Walking a designed minibinder across a cricket odorant binding protein, one mutant at a time

The surface this binder covers is mostly helical, with a greasy middle of leucine, valine, phenylalanine and tyrosine side chains and a rim that carries charge of both signs. It belongs to an odorant binding protein from the cricket Gryllus longicercus, one of a family known for carrying small, oily odor molecules. The binder is an 82-residue minibinder that lays several short helices and a loop over the patch. Everything said here about structure and binding is calculated; none of it has been measured at the bench.

Target sequence: MEYYTAVLLAVLFVAVYSGTQRDVKYSVDIGVVFLQECKKQFPGAEPKDIQLYSASNDTKCFLHCYFEKKGIMTGHTAHEDTVMKFINPDGRRKFIDENKWRKDVRNCVTISKRDCVCDTAHVYYLCVLESISRNEKVQRNNSTT

Starting binder: MTEEEKEKQREAIEKLLEWIREYKEEYPDFTADKIVDYGFGSPEILDIISEIEYFNEKFLELADKYVNGELTLDEFLDAIEE

Folding the sequences together gives this model.
């Protein structure tokens, strides 16, 4: 009896936590906790390799784990608005045309779907990174002083 | 941990603290805890984080104190090992 009650409360807490965190401003930064939890679940993951096409399966699954905890993905479903806040949380990235960038991120949701959630997360992440490269104003960082 | 590994970790820590300070100078509401999410938008940061053995909630709290001038670098380095 007590174990079923504890399990039900834990499930409800996780569901509420995940849902309300996407719809409510984060009041607690738990990114490092999520990072630690996902690395523990996928100990073979190499987070530094998430940008590589050759990333290991554990690394891709680590990425999906983190994206679910942050509300960026639910299963195979990627949420464009959440990822845009995640990638540009303080508005520090400036885009040539934000509507075009939003459209590119929406396309990433469509083209990233794979049978495995880990592969989906990885393709989605790479697509979003490439969309930043295409759409961000670059003149402040590298072509000249 | 070897002396080489200690030096590599120290270098990674110093780079990360420098990034946190630079972000906070540009965006005063920036806090160290945001650096993890920034790493997913700037994978070089995740590379540096992976080199830091004591990267946890305490590290980030102390990083905020360091960037705000409440700790010297030596005090920070001593505190993260406790």
């Amino acid at each position: 009896m007590e174990y079923y009650t504890a399990v039900l409360l834990a499930v409800l807490f996780v569901a509420v936590y995940s849902g309300t965190q996407r719809d409510v401003k984060y009041s607690v930064d738990i990114g490092v906790v999520f990072l630690q939890e996902c690395k523990k679940q996928f100990p073979g993951a190499e987070p530094k390799d998430i940008q590589l096409y050759s990333a290991s399966n554990d690394t891709k699954c680590f990425l999906h784990c983190y994206f679910e905890k942050k509300g960026i993905m639910t299963g195979h479903t990627a949420h464009e608005d959440t990822v845009m806040k995640f990638i540009n949380p303080d508005g520090r990235r400036k885009f040539i045309d934000e509507n075009k960038w939003r459209k590119d991120v929406r396309n990433c949701v469509t083209i990233s779907k794979r049978d495995c959630v880990c592969d989906t997360a990885h393709v989605y992440y790479l697509c979003v990174l490439e969309s930043i490269s295409r759409n961000e104003k670059v003149q402040r960082n590298n072509s000249t002083t | 941990m070897t002396e080489e590994e200690k030096e590599k970790q120290r270098e990674a820590i110093e780079k990360l603290l420098e990034w946190i300070r630079e972000y906070k100078e540009e965006y005063p509401d920036f806090t160290a805890d945001k650096i993890v999410d920034y790493g997913f938008g700037s994978p070089e940061i995740l590379d540096i984080i992976s080199e830091i053995e004591y990267f946890n909630e305490k590290f980030l709290e102390l990083a905020d104190k360091y960037v705000n001038g409440e700790l010297t670098l030596d005090e920070f380095l001593d505190a993260i090992e406790e």

In the starting design, helix 2 of the binder does much of the work. Its Phe40 sits among the target's Ile50, Phe62, Leu63, Tyr66 and Phe86, its Val36 lies against Gly31, Val32, Leu35 and Tyr66, and its Asp37 pairs with the target's Lys70. Helix 3 and the loop after it cover the neighboring ground. Each mutant below is compared with the best design so far, which I'll call the baseline.

The first mutant puts tryptophan in place of Ser50, on helix 3 of the binder. The serine only grazes the target's Lys48. When this mutation goes into the baseline, predicted binding improves, so Trp50 is carried forward. The new side chain lies against the target's Leu35, Pro47 and Lys48, while the pose shifts and the binder's Phe55 loses its contact with Leu35. The likely reason is size: a broad aromatic covers surface that a small polar residue leaves bare.

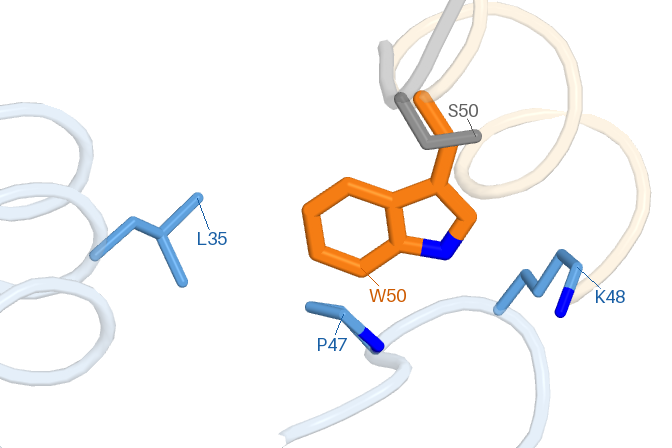
Tryptophan in place of Ser50, with the old side chain in gray, the new one in orange and the target's Leu35, Pro47 and Lys48 in blue. These views use one predicted model apiece and draw its polar contacts as dashes; the text counts only contacts that most of the models share.

The second mutant carries two mutations, leucine in place of Gly41 on helix 2 and valine in place of Ile48 on helix 3. Gly41 offers a backbone hydrogen bond to the target's Arg93; Ile48 has no steady contact. Scored against the target, the pair gives a predicted gain in affinity, and both mutations stay. Leu41 now packs against Phe86 and Ile87, Val48 still touches nothing steadily, and the hydrogen bond to Arg93 is gone. Greasy contact at 41 probably helps, but the two mutations arrive together and the pose moves too, so the credit is shared.

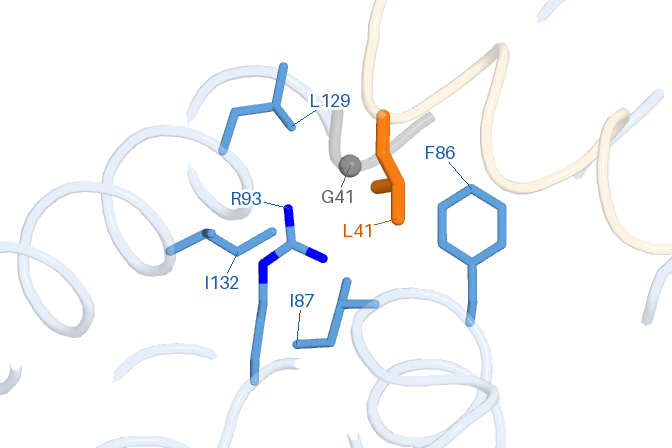
Leucine in place of Gly41, near the target's Phe86, Ile87, Arg93, Leu129 and Ile132.

Next come glycine in place of Leu41 and serine in place of Trp50, which return both positions to their starting residues and leave Val48 as the only difference from the starting design. In the baseline, Leu41 touches the target's Phe86 and Ile87, and Trp50 now covers Lys39, Ala45, Pro47 and Phe62. This mutant's affinity is estimated to be close to the baseline's, and the baseline stays. Gly41 regains its backbone hydrogen bond to Arg93 and Ser50 rests on Lys48, but the binder's Glu26 loses its salt bridge with Arg92. The contacts don't explain why so much lost packing costs so little, and the result leaves open how much of the earlier gain belongs to each mutation, Val48 included.

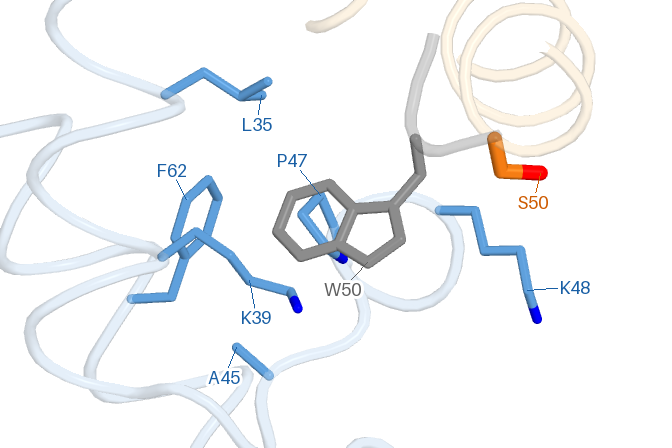
Serine in place of Trp50, near the target's Leu35, Lys39, Ala45, Pro47, Lys48 and Phe62.

Now two of the binder's phenylalanines change: isoleucine in place of Phe40 and leucine in place of Phe55. Phe40 packs on Leu35, Ile50, Phe62, Leu63, Tyr66 and Phe86 of the target, and its backbone hydrogen-bonds to Tyr125. Phe55, in the loop, packs on Val32 and Leu35, with a backbone hydrogen bond to Gln36. With both mutations present, predicted binding appears unaffected, and the baseline is kept. Ile40 still touches Phe62, Tyr66 and Phe86, Leu55 still touches Val32, and both backbone hydrogen bonds survive. Presumably the pair is tolerated because both new side chains are still hydrophobic.

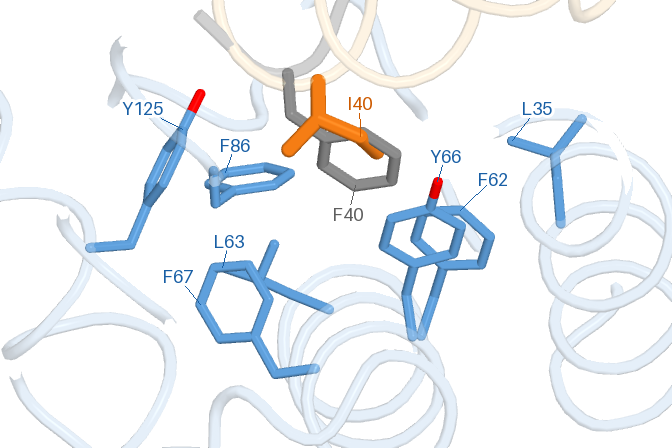
Isoleucine in place of Phe40, near the target's Leu35, Phe62, Leu63, Tyr66, Phe67, Phe86 and Tyr125.

The following mutant has tyrosine in place of Val36 and aspartate in place of Leu41. Val36 fits against the target's Gly31, Val32, Leu35 and Tyr66; Leu41 lies on Phe86 and Ile87. Set against the baseline, the mutant is predicted to be far inferior, and it is dropped. The model can't place it reliably, so there are no new contacts to read. A negative charge facing Phe86 and Ile87, or extra bulk at 36, could each be to blame, and the pair can't say which.

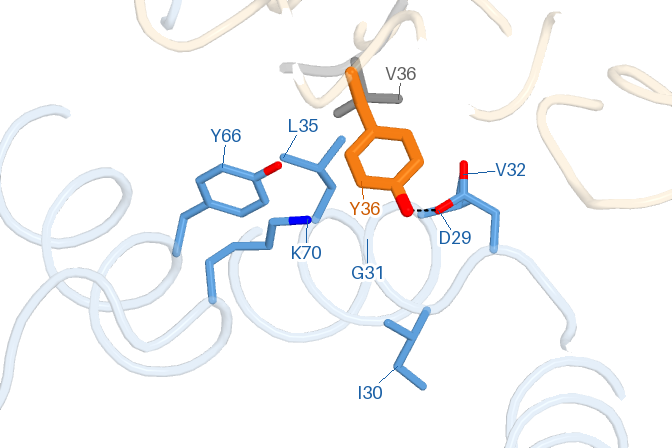
Tyrosine in place of Val36, near the target's Asp29, Ile30, Gly31, Val32, Leu35, Tyr66 and Lys70.

Here methionine takes the place of Asp37 and valine the place of Trp50. Asp37 makes a hydrogen bond to the target's Tyr66 and a salt bridge with Lys70, and also packs on Phe86; Trp50 covers Lys39, Ala45, Pro47 and Phe62. When the two go into the baseline, predicted binding declines sharply, and neither is kept. Met37 touches only Pro89, while Val50 holds on to Leu35, Lys39, Pro47 and Phe62 in a shifted pose. Since Val50 keeps much of the packing, the lost negative charge opposite Lys70 looks like the heavier cost, though the two aren't separated.

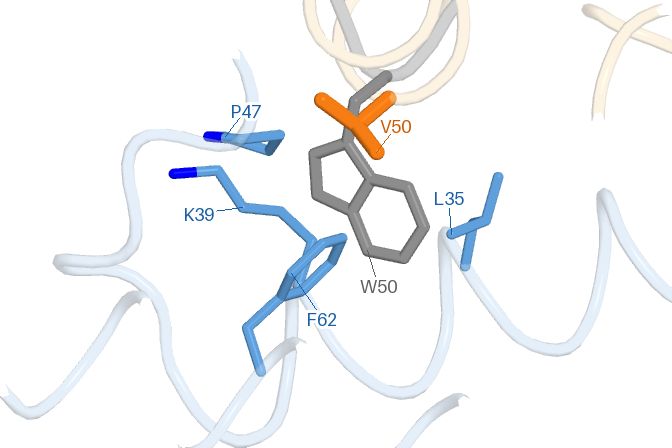
Valine in place of Trp50, with the old binder laid onto the new pose, near the target's Leu35, Lys39, Pro47 and Phe62.

This mutant places aspartate in place of Leu46, on helix 3, and serine in place of Phe55. Leu46 packs on the target's Pro47, and Phe55 on Val32 and Leu35. Scored against the target, the mutant shows a large predicted loss in affinity, and the baseline stands. No dependable pose comes out of the model. Both mutations swap a hydrophobic side chain for a polar one, which probably suits this greasy surface badly, but their shares are unknown.

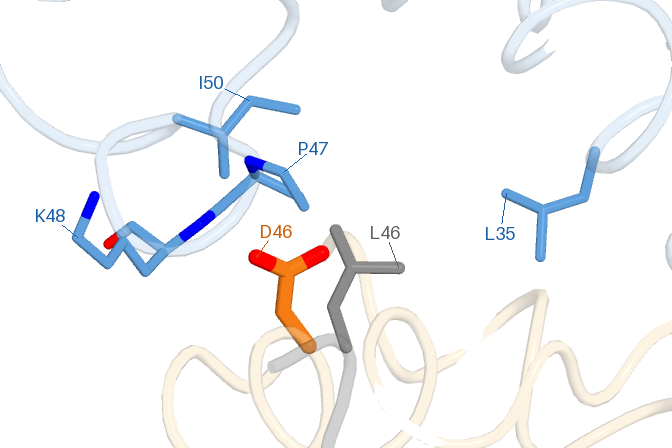
Aspartate in place of Leu46, with the mutant laid onto the earlier design's pose, near the target's Leu35, Pro47, Lys48 and Ile50.

Next, serine replaces Glu26 on helix 1, and tyrosine replaces Phe55. Glu26 forms a salt bridge with the target's Arg92; Phe55 has the contacts just described, plus its backbone hydrogen bond to Gln36. The mutant's affinity is estimated to be far lower than the baseline's, so nothing is carried forward. Ser26 has only a slight touch on Arg92, whereas Tyr55 keeps every contact Phe55 had. The binder's Val36 loses Val32 and Tyr66, and Phe40 loses Leu35. Losing the charge pair may contribute, but the Gly41 and Ser50 mutant lost it without a predicted penalty, so the contacts don't fully account for the drop.

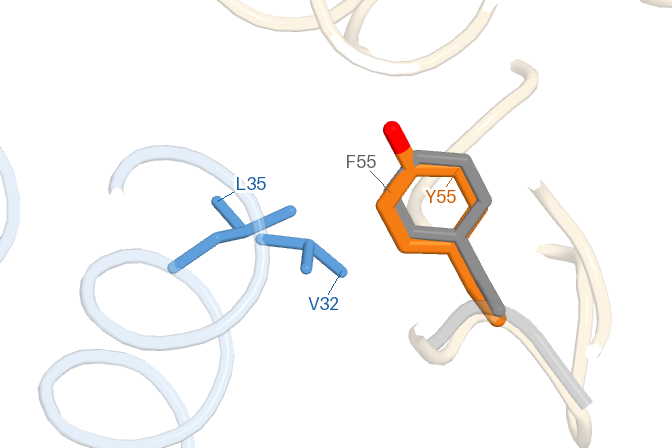
Tyrosine in place of Phe55, near the target's Val32 and Leu35.

Position 37 comes up again, with lysine in place of Asp37 alongside leucine in place of Phe55. Asp37 still pairs with the target's Lys70 and hydrogen-bonds to Tyr66. In the presence of these mutations, predicted binding appears strongly diminished, and the baseline doesn't change. The model gives no trustworthy pose. Leu55 was tolerated earlier beside Ile40, so suspicion falls on Lys37, which would set one positive charge against another at Lys70.

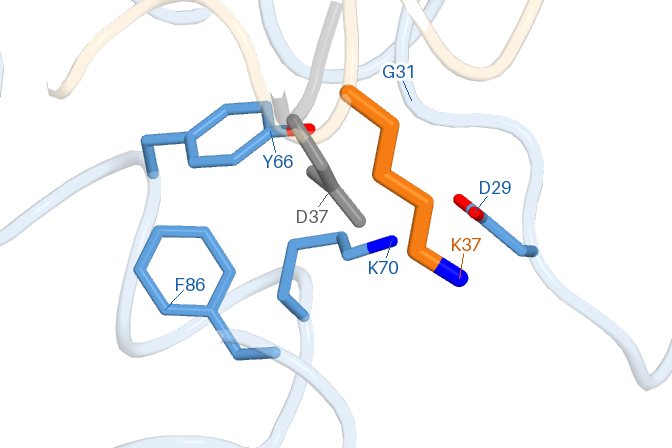
Lysine in place of Asp37, with the mutant laid onto the earlier design's pose, near the target's Asp29, Gly31, Tyr66, Lys70 and Phe86.

Now arginine goes in place of Tyr23, on helix 1, and leucine in place of Glu57, on helix 4. Tyr23 packs on the target's Arg92, Glu57 on Val33. Set against the baseline, this mutant's predicted binding is indistinguishable, and the baseline stays. Arg23 forms a salt bridge with the target's Asp90, and Leu57 reaches both Val32 and Val33. Meanwhile the binder's Glu26 and Lys34 lose their salt bridges with Arg92 and Asp90, and the binder's Asp29 picks up one with Arg92. The even result may simply reflect charge pairs being traded at the rim.

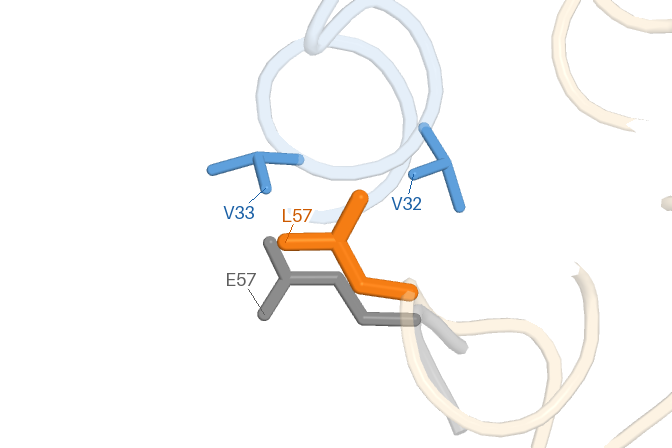
Leucine in place of Glu57, near the target's Val32 and Val33.

The next pair is phenylalanine in place of Leu41 and aspartate in place of Asn56. Leu41 packs on the target's Phe86 and Ile87; Asn56, in the loop, lightly brushes Val32 and Gln36. When both enter the baseline, predicted binding declines, and they are set aside. Phe41 actually gathers more contacts, with Phe67, Ile72, Val83, Ile87, Tyr125, Val128 and Leu129, plus a backbone hydrogen bond to Arg93. Asp56 touches what Asn56 did. The pose shifts, and the binder's Val36 loses Tyr66. The contacts alone don't explain the decline.

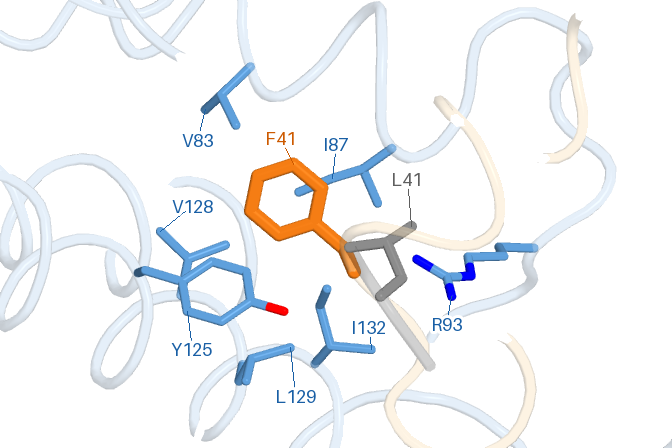
Phenylalanine in place of Leu41, near the target's Val83, Ile87, Arg93, Tyr125, Val128, Leu129 and Ile132.

A single mutation follows, phenylalanine in place of Pro43 on helix 3. The proline packs on the target's Gln51. Scored against the target, it brings a predicted loss in affinity, and Pro43 remains. Phe43 keeps Gln51 and adds Ile50, Tyr125 and Leu129, so here too the contact list grows while predicted affinity falls. Nothing in the contacts says why.

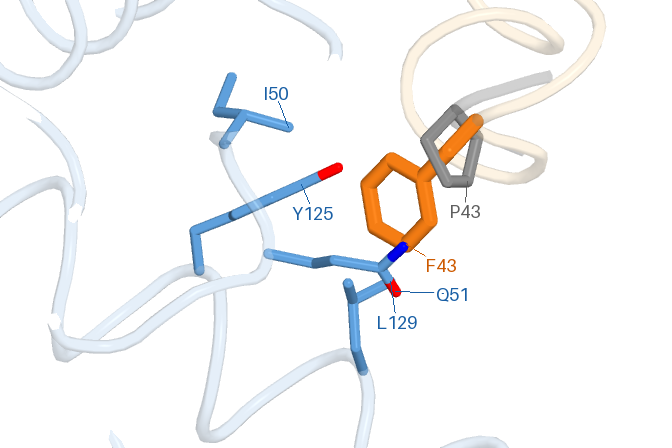
Phenylalanine in place of Pro43, near the target's Ile50, Gln51, Tyr125 and Leu129.

This mutant has tryptophan in place of Asp37 and phenylalanine in place of Leu60, on helix 4. Asp37 has its charge pair with the target's Lys70 and its hydrogen bond to Tyr66; Leu60 packs on Val32. Its affinity is estimated to be far lower than the baseline's, and the baseline holds. Trp37 spreads over Tyr26, Ser27, Gly31, Phe34, Lys70 and Phe86, with a backbone hydrogen bond to Lys70, and Phe60 touches Val28 and Val32. All that aromatic contact apparently doesn't make up for the missing negative charge, though Phe60 and the shifted pose may share the blame.

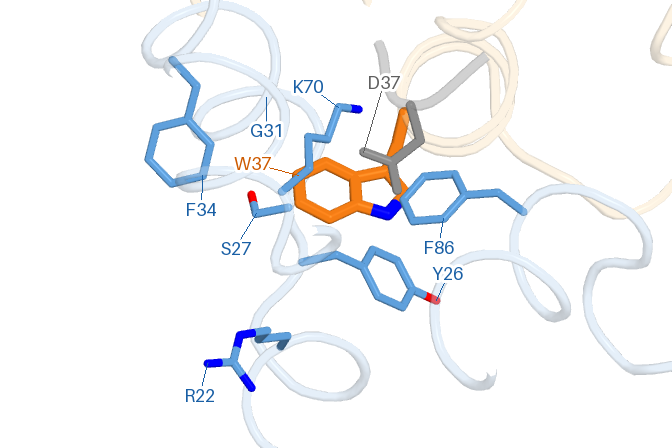
Tryptophan in place of Asp37, with the old binder laid onto the new pose, near the target's Arg22, Tyr26, Ser27, Gly31, Phe34, Lys70 and Phe86.

Here alanine takes the place of Val36 and arginine the place of Glu57. Val36 touches the target's Gly31, Val32, Leu35 and Tyr66, and Glu57 packs on Val33. In the presence of both, predicted binding appears diminished, and the baseline is unchanged. Ala36 keeps only Gly31, Arg57 has just a light touch on Val32, and the binder's Phe40 and Phe55 both lose Leu35. The smaller side chain at 36 probably leaves greasy surface uncovered, with Arg57 a possible accomplice.

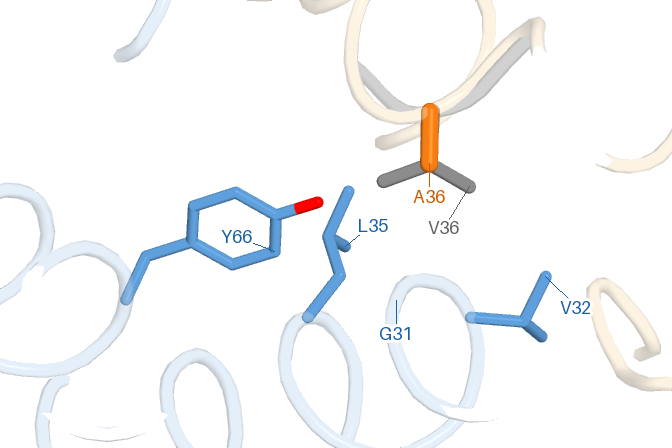
Alanine in place of Val36, near the target's Gly31, Val32, Leu35 and Tyr66.

Another single mutation puts valine in place of Asn56, the loop residue that lightly brushes the target's Val32 and Gln36. Set against the baseline, the mutant is predicted to be far inferior, and Asn56 stays. The model settles on no reliable pose. Such slight contacts can't explain so large an effect; perhaps the polar side chain matters more to the binder's own loop than to the target.

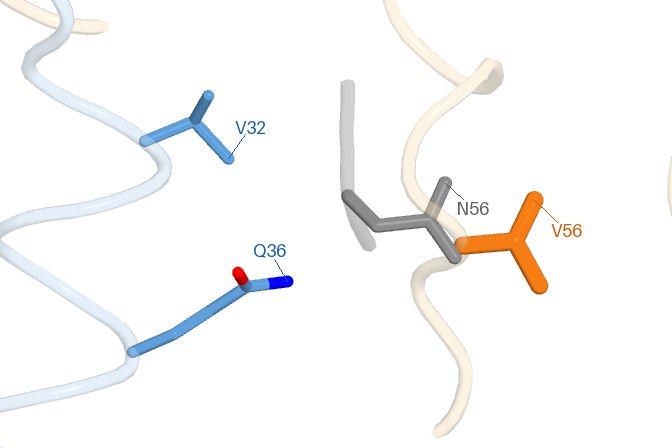
Valine in place of Asn56, with the mutant laid onto the earlier design's pose, near the target's Val32 and Gln36.

The next mutant changes two tyrosines near the charged rim: tryptophan in place of Tyr27, in a loop, and methionine in place of Tyr38, on helix 2. Tyr27 packs on the target's Asp90 and Arg92; Tyr38 packs on Pro89 and hydrogen-bonds to Asp90. When they go into the baseline, predicted binding improves, and both are carried forward. Trp27 packs on Pro89 and Asp90, Met38 has only a faint contact with Pro89, and the binder's Lys34 loses its salt bridge with Asp90. The larger aromatic at 27 may be what helps, but the contacts thin out overall, so the gain is only partly explained and belongs to the pair.

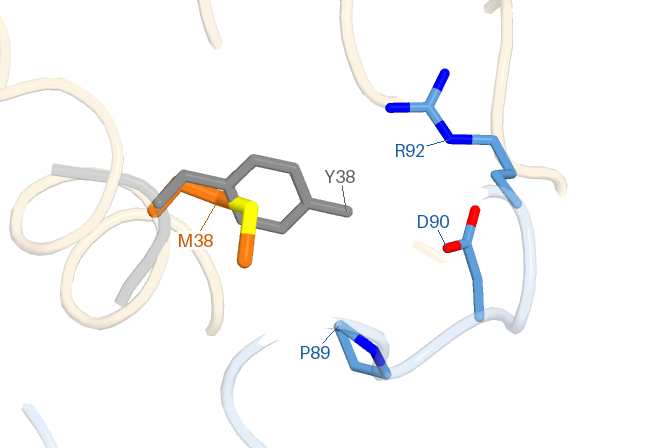
Methionine in place of Tyr38, near the target's Pro89, Asp90 and Arg92.

Then come isoleucine in place of Val36 and threonine in place of Leu41. Val36 has its usual four neighbors on the target, and Leu41 now packs on Ile87 alone. Scored against the target, the pair gives a large predicted loss in affinity, and the baseline keeps Val36 and Leu41. Ile36 loses Tyr66, while Thr41 touches Phe86, Ile87 and Ile132. The pose shifts, and Phe40, Leu46 and Asp47 of the binder lose Phe62, Pro47 and Lys48 respectively. Threonine's extra polarity may suit this greasy spot poorly, but the mutations aren't separated.

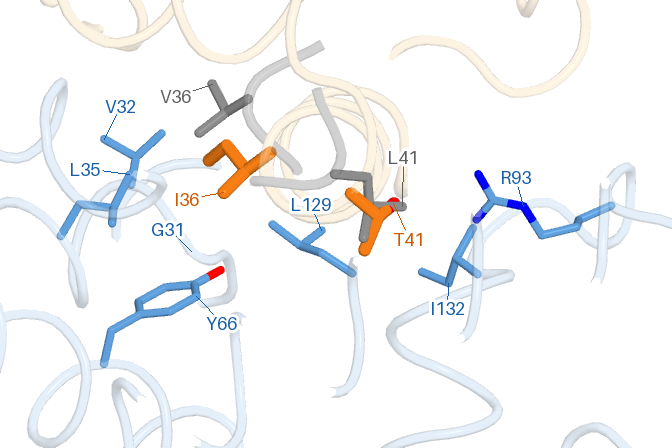
Threonine in place of Leu41 and isoleucine in place of Val36, near the target's Gly31, Val32, Leu35, Tyr66, Arg93, Leu129 and Ile132.

That leaves the mutant with Trp27 and Met38 as the overall best. It also carries Leu41, Val48 and Trp50, and it is predicted to bind far better than the starting design.

Best design: MTEEEKEKQREAIEKLLEWIREYKEEWPDFTADKIVDMGFLSPEILDVIWEIEYFNEKFLELADKYVNGELTLDEFLDAIEE

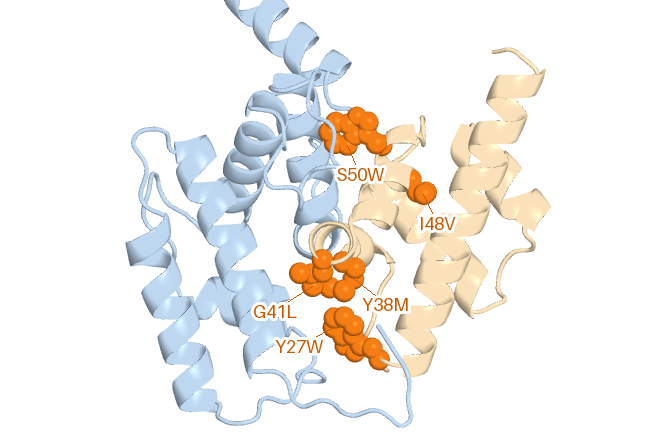
The whole final complex, with the target in pale blue, the binder in pale orange and the side chains that differ from the start as orange spheres.

So what does this target want from a binder? The predictions favor a hydrophobic core on helix 2, flanked by one well-placed negative charge. At 36 they favor valine: alanine, isoleucine and tyrosine all lose, though each came with a partner. At 37 they favor aspartate, facing the target's Lys70 and Tyr66; methionine, lysine and tryptophan all do far worse, again always in company. Position 40 wants a hydrophobic side chain, and isoleucine seems to serve about as well as phenylalanine.

At 41 leucine is the safest choice. Aspartate, threonine and phenylalanine all sit in losing pairs, while glycine held level alongside Ser50. Tryptophan at 50 helps when tested alone, yet that same level result warns against calling it essential. Positions 46 and 55 look best kept hydrophobic, and leucine at 55 was tolerated beside Ile40. Near the target's Pro89 and Asp90, the predictions favor Trp27 and Met38 as a pair.

Two residues deserve caution despite their modest contacts: replacing Pro43 with phenylalanine or Asn56 with valine lowers predicted affinity with no partner to blame. The things to avoid, then, are a positive charge facing Lys70, polar side chains pushed into the greasy middle, and the assumption that more contacts mean tighter binding. Phe41, Phe43 and Trp37 all gained neighbors in mutants that were predicted to bind less well.